The target was the Panacea domain-containing protein from Kocuria palustris.

Target sequence (possibly a single domain of the protein): MSTPESRSVLDVATYILERAEAPMTQRKLHQLCYLAHAWHLAITSRPLFHEPIMAGPDGVWIPALDEALED

Starting nanobody, numbered sequentially along the chain: QVQLQESGGGLVQAGGSLRLSCAASGSDFVYHGMGWYRQAPGKEREFVAAIRFLGRTEYADSVKGRFTISRDNAKNTVYLQMNSLKPEDTAVYYCAVLVGSGLRPAYWGQGTQVTVSS

Here is the predicted structure of the unmutated complex.
């Protein structure tokens, strides 16, 4: 986890990817960012990041991470 | 499953340029870093360049200023533009998927030969 200050989801994703020991899929990264946000919210009562998190038939997804691939 | 396919290698005169491409099939690892290594005959494989999905790049000192790594995330393709080529750049160039802050290679391509003649 990053420091207690609020972060963008891109910062959260970068933190997770930097600590990865094995390759992870797109779906796994989105799920881990969601879980980091959910744990942070549960512990601190504050969102970890403010970008939208969506629920769909295949689970959660985070549009900002998809948008980062378009650049 | 990830498969890495390099292209663009060949024979070039010293001072010339080549552009290597590496297409990754399968989109599953698009957020990981990608990069290039090279191996000359009788030597260990050495790091050349890496790029993270947000665009941050790293280069070996021996290629800084001459080589440029870039990435087209939509095509899941990484490129290595090689300018001012020297005979010392002669090697098989390998594309790789890189994991973690240490940019550890997890998957390798087949390699493409680059030969720089004087």
């Amino acid at each position: 986890m990053s420091t207690p200050e609020s972060r963008s989801v891109l910062d959260v994703a970068t933190y997770i990817l930097e600590r990865a020991e094995a390759p992870m899929t797109q779906r796994k990264l989105h799920q881990l960012c969601y879980l980091a946000h959910a744990w942070h919210l549960a512990i601190t009562s504050r969102p970890l990041f403010h970008e939208p998190i969506m629920a769909g038939p295949d689970g959660v997804w985070i549009p900002a991470l998809d948008e980062a691939l378009e650049d | 499953q990830v498969q890495l396919q390099e292209s663009g290698g060949g024979l070039v005169q010293a001072g010339g340029s080549l552009r290597l491409s590496c297409a990754a099939s399968g989109s599953d690892f698009v957020y990981h870093g990608m990069g290039w290594y090279r191996q000359a005959p009788g030597k260990e494989r050495e790091f050349v360049a890496a790029i993270r999905f947000l665009g941050r790049t790293e280069y070996a000192d021996s290629v800084k200023g001459r080589f440029t790594i870039s990435r087209d995330n939509a095509k899941n393709t990484v490129y290595l533009q090689m300018n001012s080529l020297k005979p010392e750049d002669t090697a098989v160039y390998y594309c790789a998927v890189l994991v973690g802050s240490g940019l550890r290679p997890a998957y390798w391509g087949q390699g493409t030969q680059v030969t720089v003649s004087s």

All structures and outcomes here, whether gains, losses or ties, were computed rather than measured.

## Step 1: D28->S and V99->W

Together, D28->S in CDR1 and V99->W in CDR3 were predicted to destabilize the complex severely. Binder D28 had rested against target T25 and shared a backbone hydrogen bond with Q26, while binder V99 had lain along the target's A20–P23 loop. The variant could not be placed reliably. Tryptophan may have been too bulky for that loop, but its effect was not separable from the serine's.

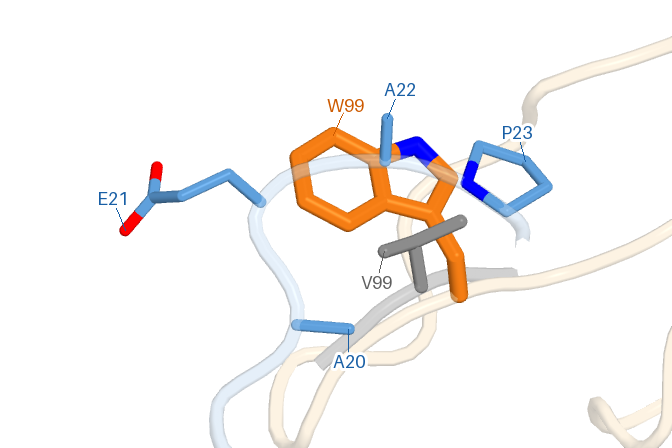
V99->W beside target A20, E21, A22 and P23, with the old side chain in gray, the new one in orange and target residues in blue. Throughout, dashed lines are the polar contacts of just the one model drawn; the description keeps to bonds found in a majority of the models.

## Step 2: F29->H and V99->W

Combining F29->H in CDR1 with V99->W gave a design far inferior by the score. Binder F29 had covered target P23, M24 and T25, and histidine offered a smaller, more polar ring. Again no dependable binding position emerged. The tryptophan, shared with step 1, was the natural suspect, although it was never tested alone.

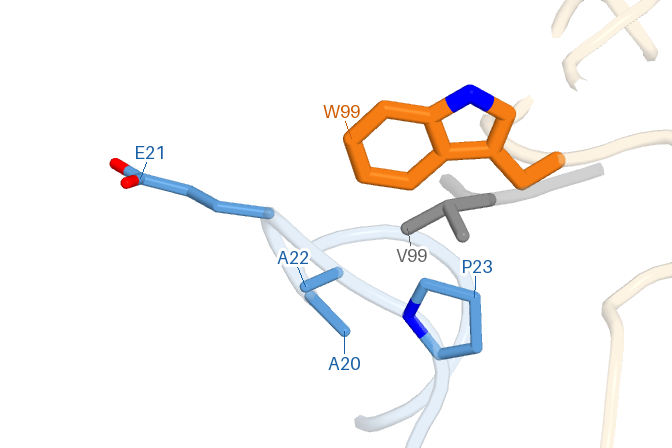
V99->W with target A20, E21, A22 and P23.

## Step 3: G55->S

The CDR2 substitution G55->S was predicted to stabilize the complex and entered the baseline. Neither glycine nor serine touched the target consistently, but the binder's framework residue N73 gained a hydrogen bond to the backbone of target L69. The benefit was presumably indirect, perhaps through a change in the shape or flexibility of CDR2.

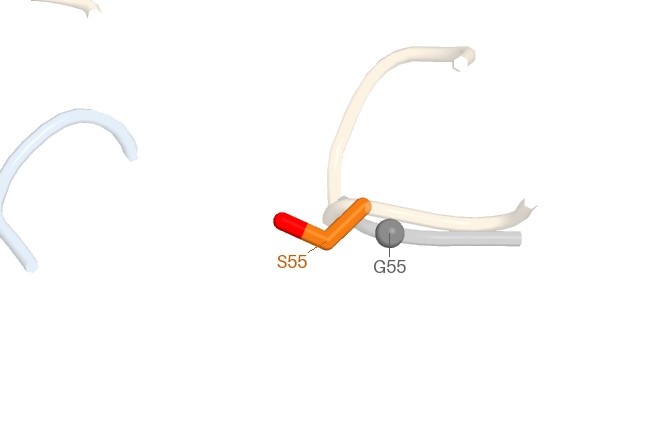
G55->S, with no target residue near enough to be drawn.

## Step 4: F29->Y and H32->N

The CDR1 pair F29->Y and H32->N proved superior by the score, and both substitutions were carried forward. Binder Y29 covered target P23, M24 and T25 as phenylalanine had. The smaller N32 no longer packed against target L17 or M24, but kept the contact with P23 and the hydrogen bond to the M24 backbone. Asparagine could evidently take over histidine's polar role, though the contacts did not show which substitution brought the gain.

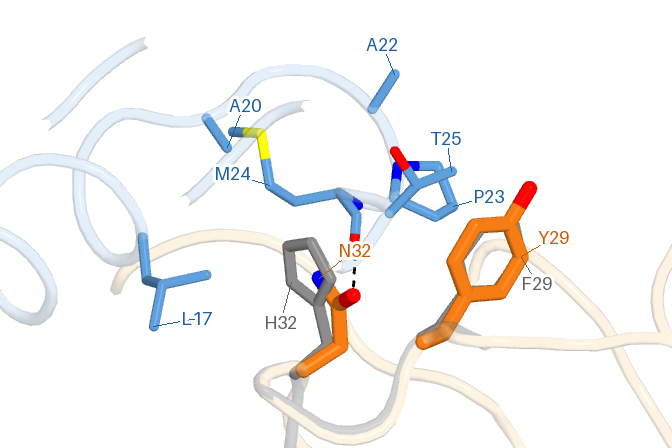
H32->N and F29->Y with target L17, A20, A22, P23, M24 and T25.

## Step 5: V30->R and G102->T

V30->R in CDR1 with G102->T in CDR3 left predicted stability about level, and neither was adopted. Binder V30 had touched target Q26 and L69, whereas arginine retained only L69. The neighbouring binder D28 also lost its contact with target T25 and its backbone bond to Q26. Binder position 102 made no lasting contact before or after. The contacts did not reveal what offset these losses.

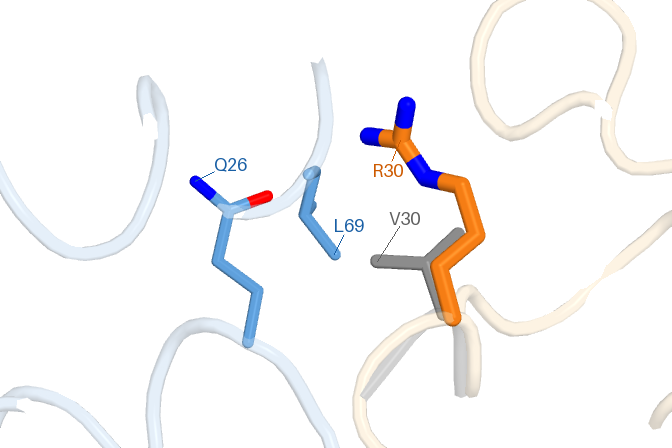
V30->R with target Q26 and L69.

## Step 6: Y29->R

On its own, Y29->R in CDR1 was predicted to destabilize the complex greatly. The arginine left the tyrosine's site on target P23, M24 and T25, instead forming a salt bridge with D66 and touching L69. Binder F53 gained contacts with target A13 and L69, but binder V30 came away from Q26 and L69, and D28 lost its backbone bond to Q26. The aromatic ring probably held CDR1 in place, a role that the new charge pair could not fill.

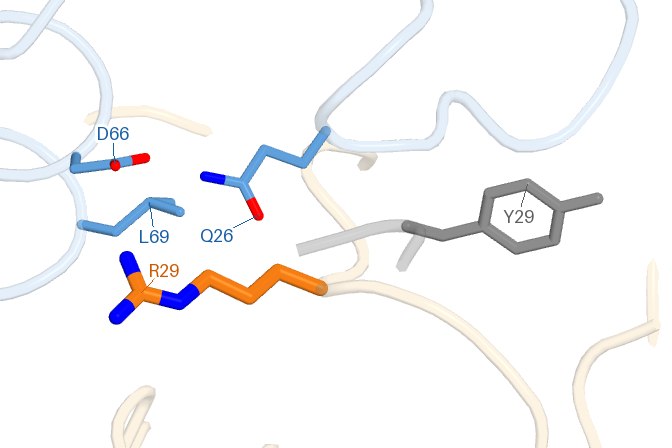
Y29->R with target Q26, D66 and L69, the old binder laid onto the new pose.

## Step 7: V30->R and R52->F

With V30->R in CDR1 and R52->F in CDR2, the score hardly moved, so the baseline stood. Binder position 52 had no consistent target contact with either side chain. As in step 5, binder R30 kept target L69 but lost Q26, and binder D28 detached from T25 and Q26. The repetition suggested that the long arginine disturbed this part of CDR1.

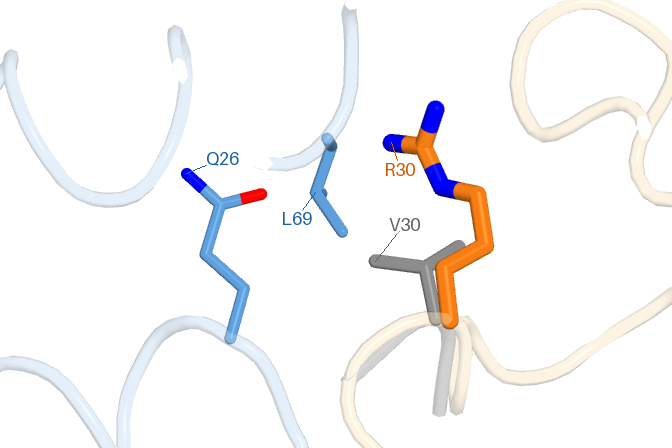
V30->R beside target Q26 and L69.

## Step 8: Y31->H and F53->Y

A design carrying Y31->H in CDR1 and F53->Y in CDR2 came out far inferior by the score. Binder Y31 had nestled among target L17, Q26, L29, H30, L65 and L69, with hydrogen bonds to H30, D66 and the L65 backbone. Binder F53 had leaned on target L17 and A68. The variant had no trustworthy placement. Histidine was probably too short to reproduce the tyrosine's network, although the hydroxyl added at position 53, beside nonpolar residues, may also have hurt.

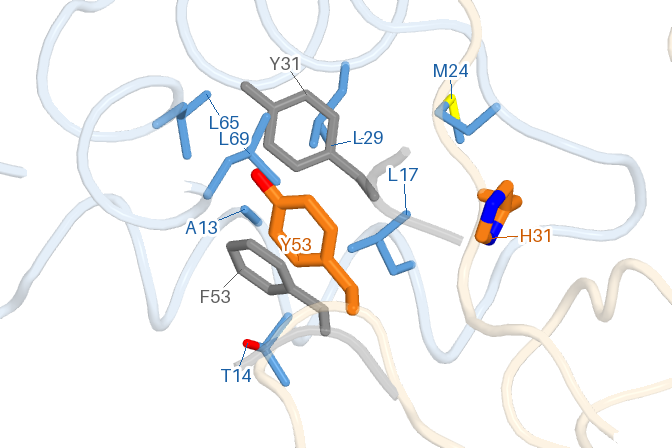
Y31->H and F53->Y with target A13, T14, L17, M24, L29, L65 and L69, the variant laid onto the earlier design's pose.

## Step 9: A106->E

A106->E in CDR3 was predicted to destabilize the complex and was dropped. Both alanine and glutamate touched target P23, so the contacts did not account for the decline. One possibility was that a carboxylate sat poorly against the nonpolar proline, in a loop that also carried the target's acidic E21.

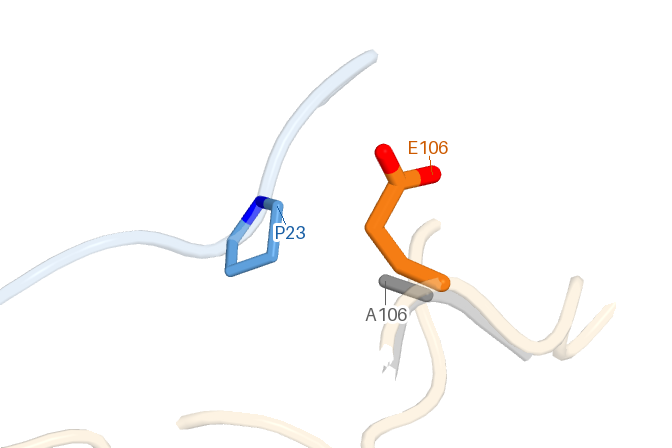
A106->E with target P23.

## Step 10: R52->F and G102->T

R52->F in CDR2 together with G102->T in CDR3 was superior by the score, and the pair joined the baseline. Binder F52 made no regular contact, and T102 only grazed target L17, E18 and A20. Elsewhere, binder S27 gained a hydrogen bond to target Q26, Y31 gained one to the D66 backbone, and F53 reached A13. Binder V99 lost target P23, and S101 lost its backbone bond to E18.

The gain appeared to come from a resettling of the loops. Each substitution had earlier been part of a neutral pair with V30->R, but neither was tested alone, so the credit could not be divided.

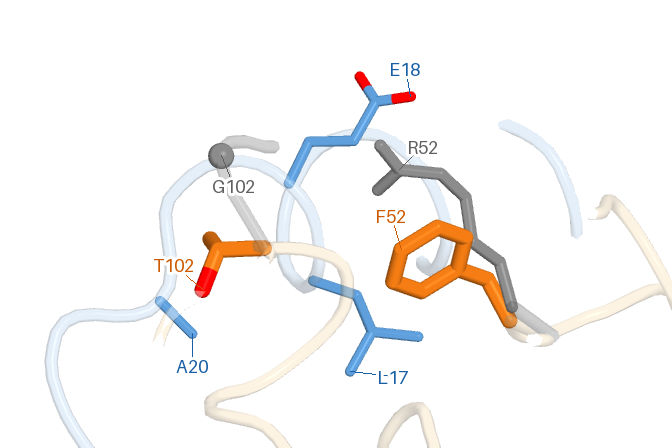
G102->T and R52->F with target L17, E18 and A20.

## Step 11: Y31->R and F53->D

Introducing Y31->R in CDR1 and F53->D in CDR2 was predicted to destabilize the complex sharply. Binder Y31 had occupied the leucine-rich site by target H30 and D66, and binder F53 had covered target A13, L17 and A68. No credible arrangement was found for the variant. Both substitutions put charges where aromatic rings had met largely nonpolar surface, which probably cost packing and made burial unfavorable.

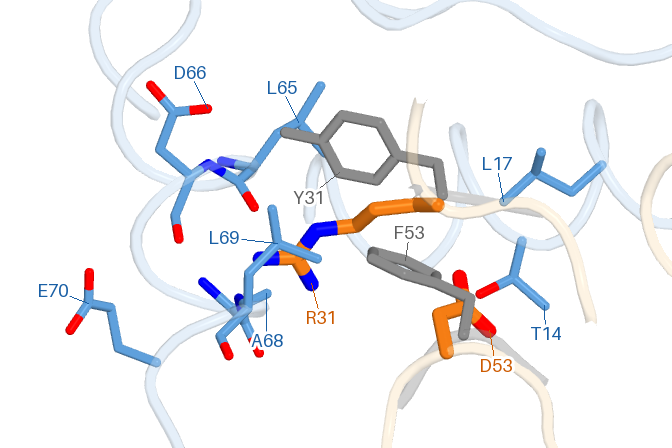
Y31->R and F53->D with target T14, L17, L65, D66, A68, L69 and E70, the variant laid onto the earlier design's pose.

## Step 12: V99->N

The CDR3 substitution V99->N made little difference to the score, and valine stayed. Binder V99 had touched target A20, E21 and A22. Asparagine gave up A20, kept the other two and added a hydrogen bond to the E21 backbone. The accessible backbone of this loop apparently let a compact polar residue serve about as well as a nonpolar one.

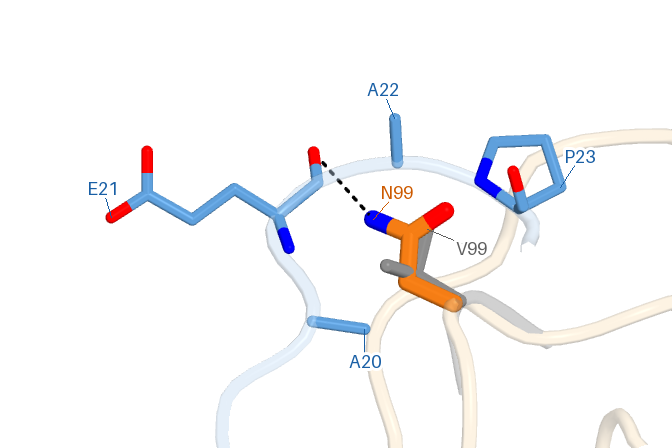
V99->N with target A20, E21, A22 and P23.

## Step 13: N32->V and S101->M

By the score, N32->V in CDR1 with S101->M in CDR3 was far inferior to the baseline. Binder N32 had touched target P23 and M24 and bonded to the M24 backbone. Valine instead met L17, M24, Q26 and L69, and bonded to M24 through its own backbone. Binder M101 kept a contact with target L17 but lost the serine's backbone bond to it and its contact with E18.

The nanobody shifted on the target. Binder V30 gained a backbone bond to target Q26 and Y31 picked up P23 and T25, while S27 and D28 lost their bonds to Q26. The two small polar residues may have helped set the alignment of the loops, and the new packing did not appear to compensate.

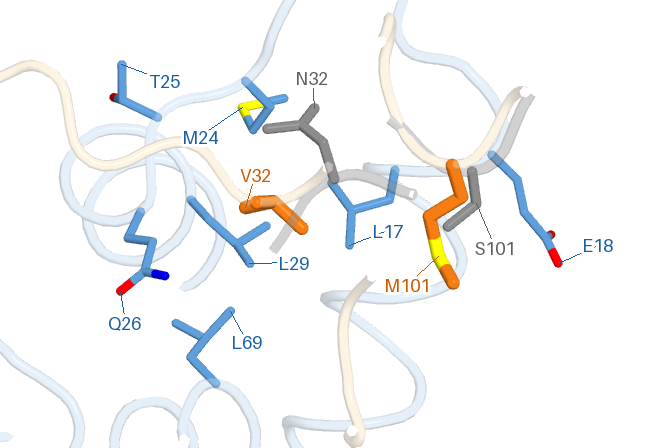
N32->V and S101->M with target L17, E18, M24, T25, Q26, L29 and L69.

## Step 14: S55->F and V99->A

Predicted stability was essentially unchanged by S55->F in CDR2 with V99->A in CDR3, and the baseline was retained. Unlike the serine, binder F55 reached target L69, E70 and D71. Binder A99 kept only A22 of the valine's three partners, while binder V97 gained target P23. Added packing on one side may have balanced the loss on the other, or both substitutions may have mattered little.

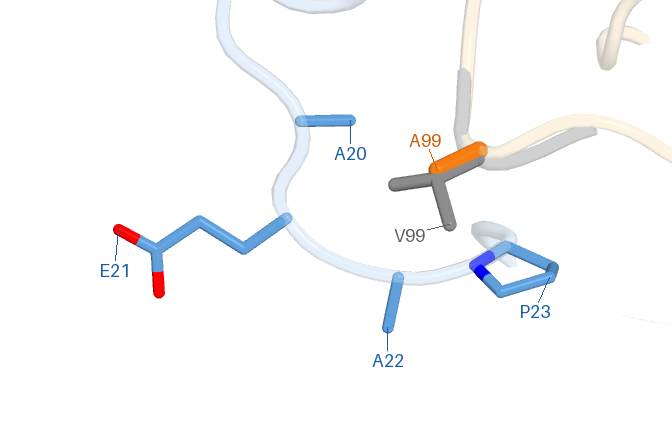
V99->A with target A20, E21, A22 and P23.

## Step 15: Y31->V and V99->F

A large destabilization was predicted for Y31->V in CDR1 with V99->F in CDR3, and the variant could not be positioned with any certainty. Valine lacked the ring and hydroxyl with which binder Y31 had engaged the target's leucines, H30 and D66. Phenylalanine brought bulk to the target's A20–A22 stretch, as tryptophan had. Either substitution could have been responsible.

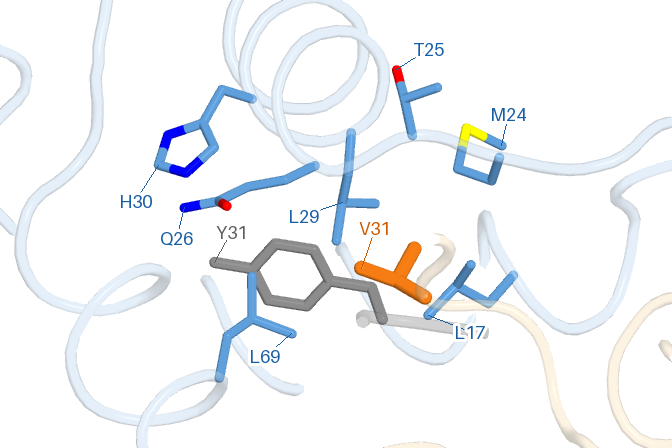
Y31->V with target L17, M24, T25, Q26, L29, H30 and L69.

## Step 16: N32->T and A106->R

The pair N32->T in CDR1 and A106->R in CDR3 was markedly inferior by the score and yielded no reliable complex. Both binder residues had touched target P23, and N32 had also bonded to the M24 backbone. Threonine, branched like the valine of step 13, may have lacked the reach for that bond. Arginine, like the glutamate of step 9, placed a long charged side chain by the proline. Their effects could not be told apart.

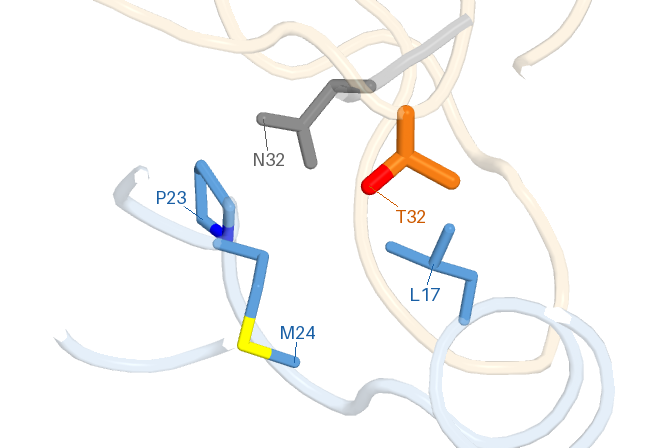
N32->T with target L17, P23 and M24, the variant laid onto the earlier design's pose.

## Step 17: F53->M and Y107->R

F53->M in CDR2 plus Y107->R in CDR3 was predicted to destabilize the complex heavily. Where binder F53 had packed against target A13, L17 and A68, methionine only brushed L10, A13, T14 and L17. Binder R107 lost the tyrosine's contact with target P23, and binder S27 lost its hydrogen bonds to Q26. Flexible side chains seemed to replace these rings poorly, though the share of each was unknown.

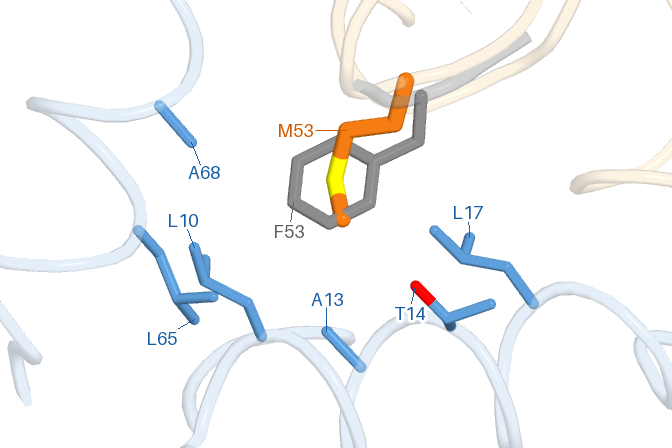
F53->M with target L10, A13, T14, L17, L65 and A68.

## The final design and the target's preferences

The best design was the baseline from step 10, carrying F29->Y, H32->N, R52->F, G55->S and G102->T. It was far superior to the start by the score, with a confidently predicted interface.

Final nanobody: QVQLQESGGGLVQAGGSLRLSCAASGSDYVYNGMGWYRQAPGKEREFVAAIFFLSRTEYADSVKGRFTISRDNAKNTVYLQMNSLKPEDTAVYYCAVLVGSTLRPAYWGQGTQVTVSS

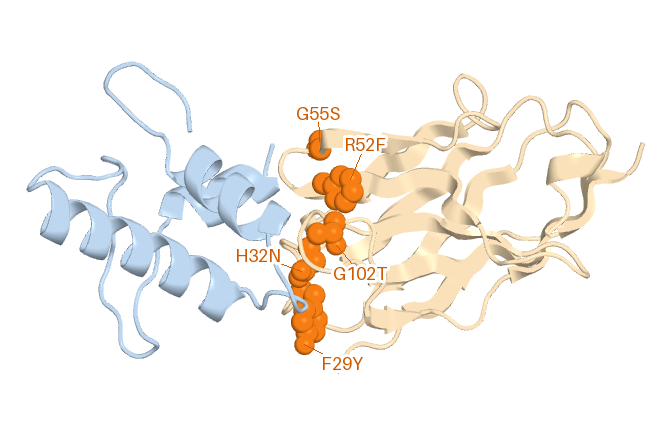
The whole final complex, with the target in pale blue, the binder in pale orange and the side chains that differ from the start as orange spheres.

The predictions favored an interface built around CDR1. Binder Y31 supplied a ring for target L17, L29, L65 and L69 and hydrogen bonds to H30 and D66. Every design lacking it fared far worse, though each carried a second substitution. Binder position 29 suited phenylalanine or tyrosine against target P23–T25, and position 32 suited asparagine or histidine, able to bond to the M24 backbone. Binder S27, D28 and V30 held target Q26.

Around this core, the favored binder residues were F53 on target A13, L17 and A68, S101 against L17 and E18, and A106 and Y107 on P23. Binder position 99 tolerated compact side chains, polar or not. Binder S55, and F52 with T102, helped despite little direct contact.

The clearest things to avoid were arginine at binder position 29 and glutamate at 106. Paired substitutions also argued, less directly, against large aromatics at 99, branched residues at 32, and replacing the rings at 31, 53 or 107. The predictions favored keeping the aromatic anchors and backbone hydrogen bonds over trading them for a salt bridge or extra packing.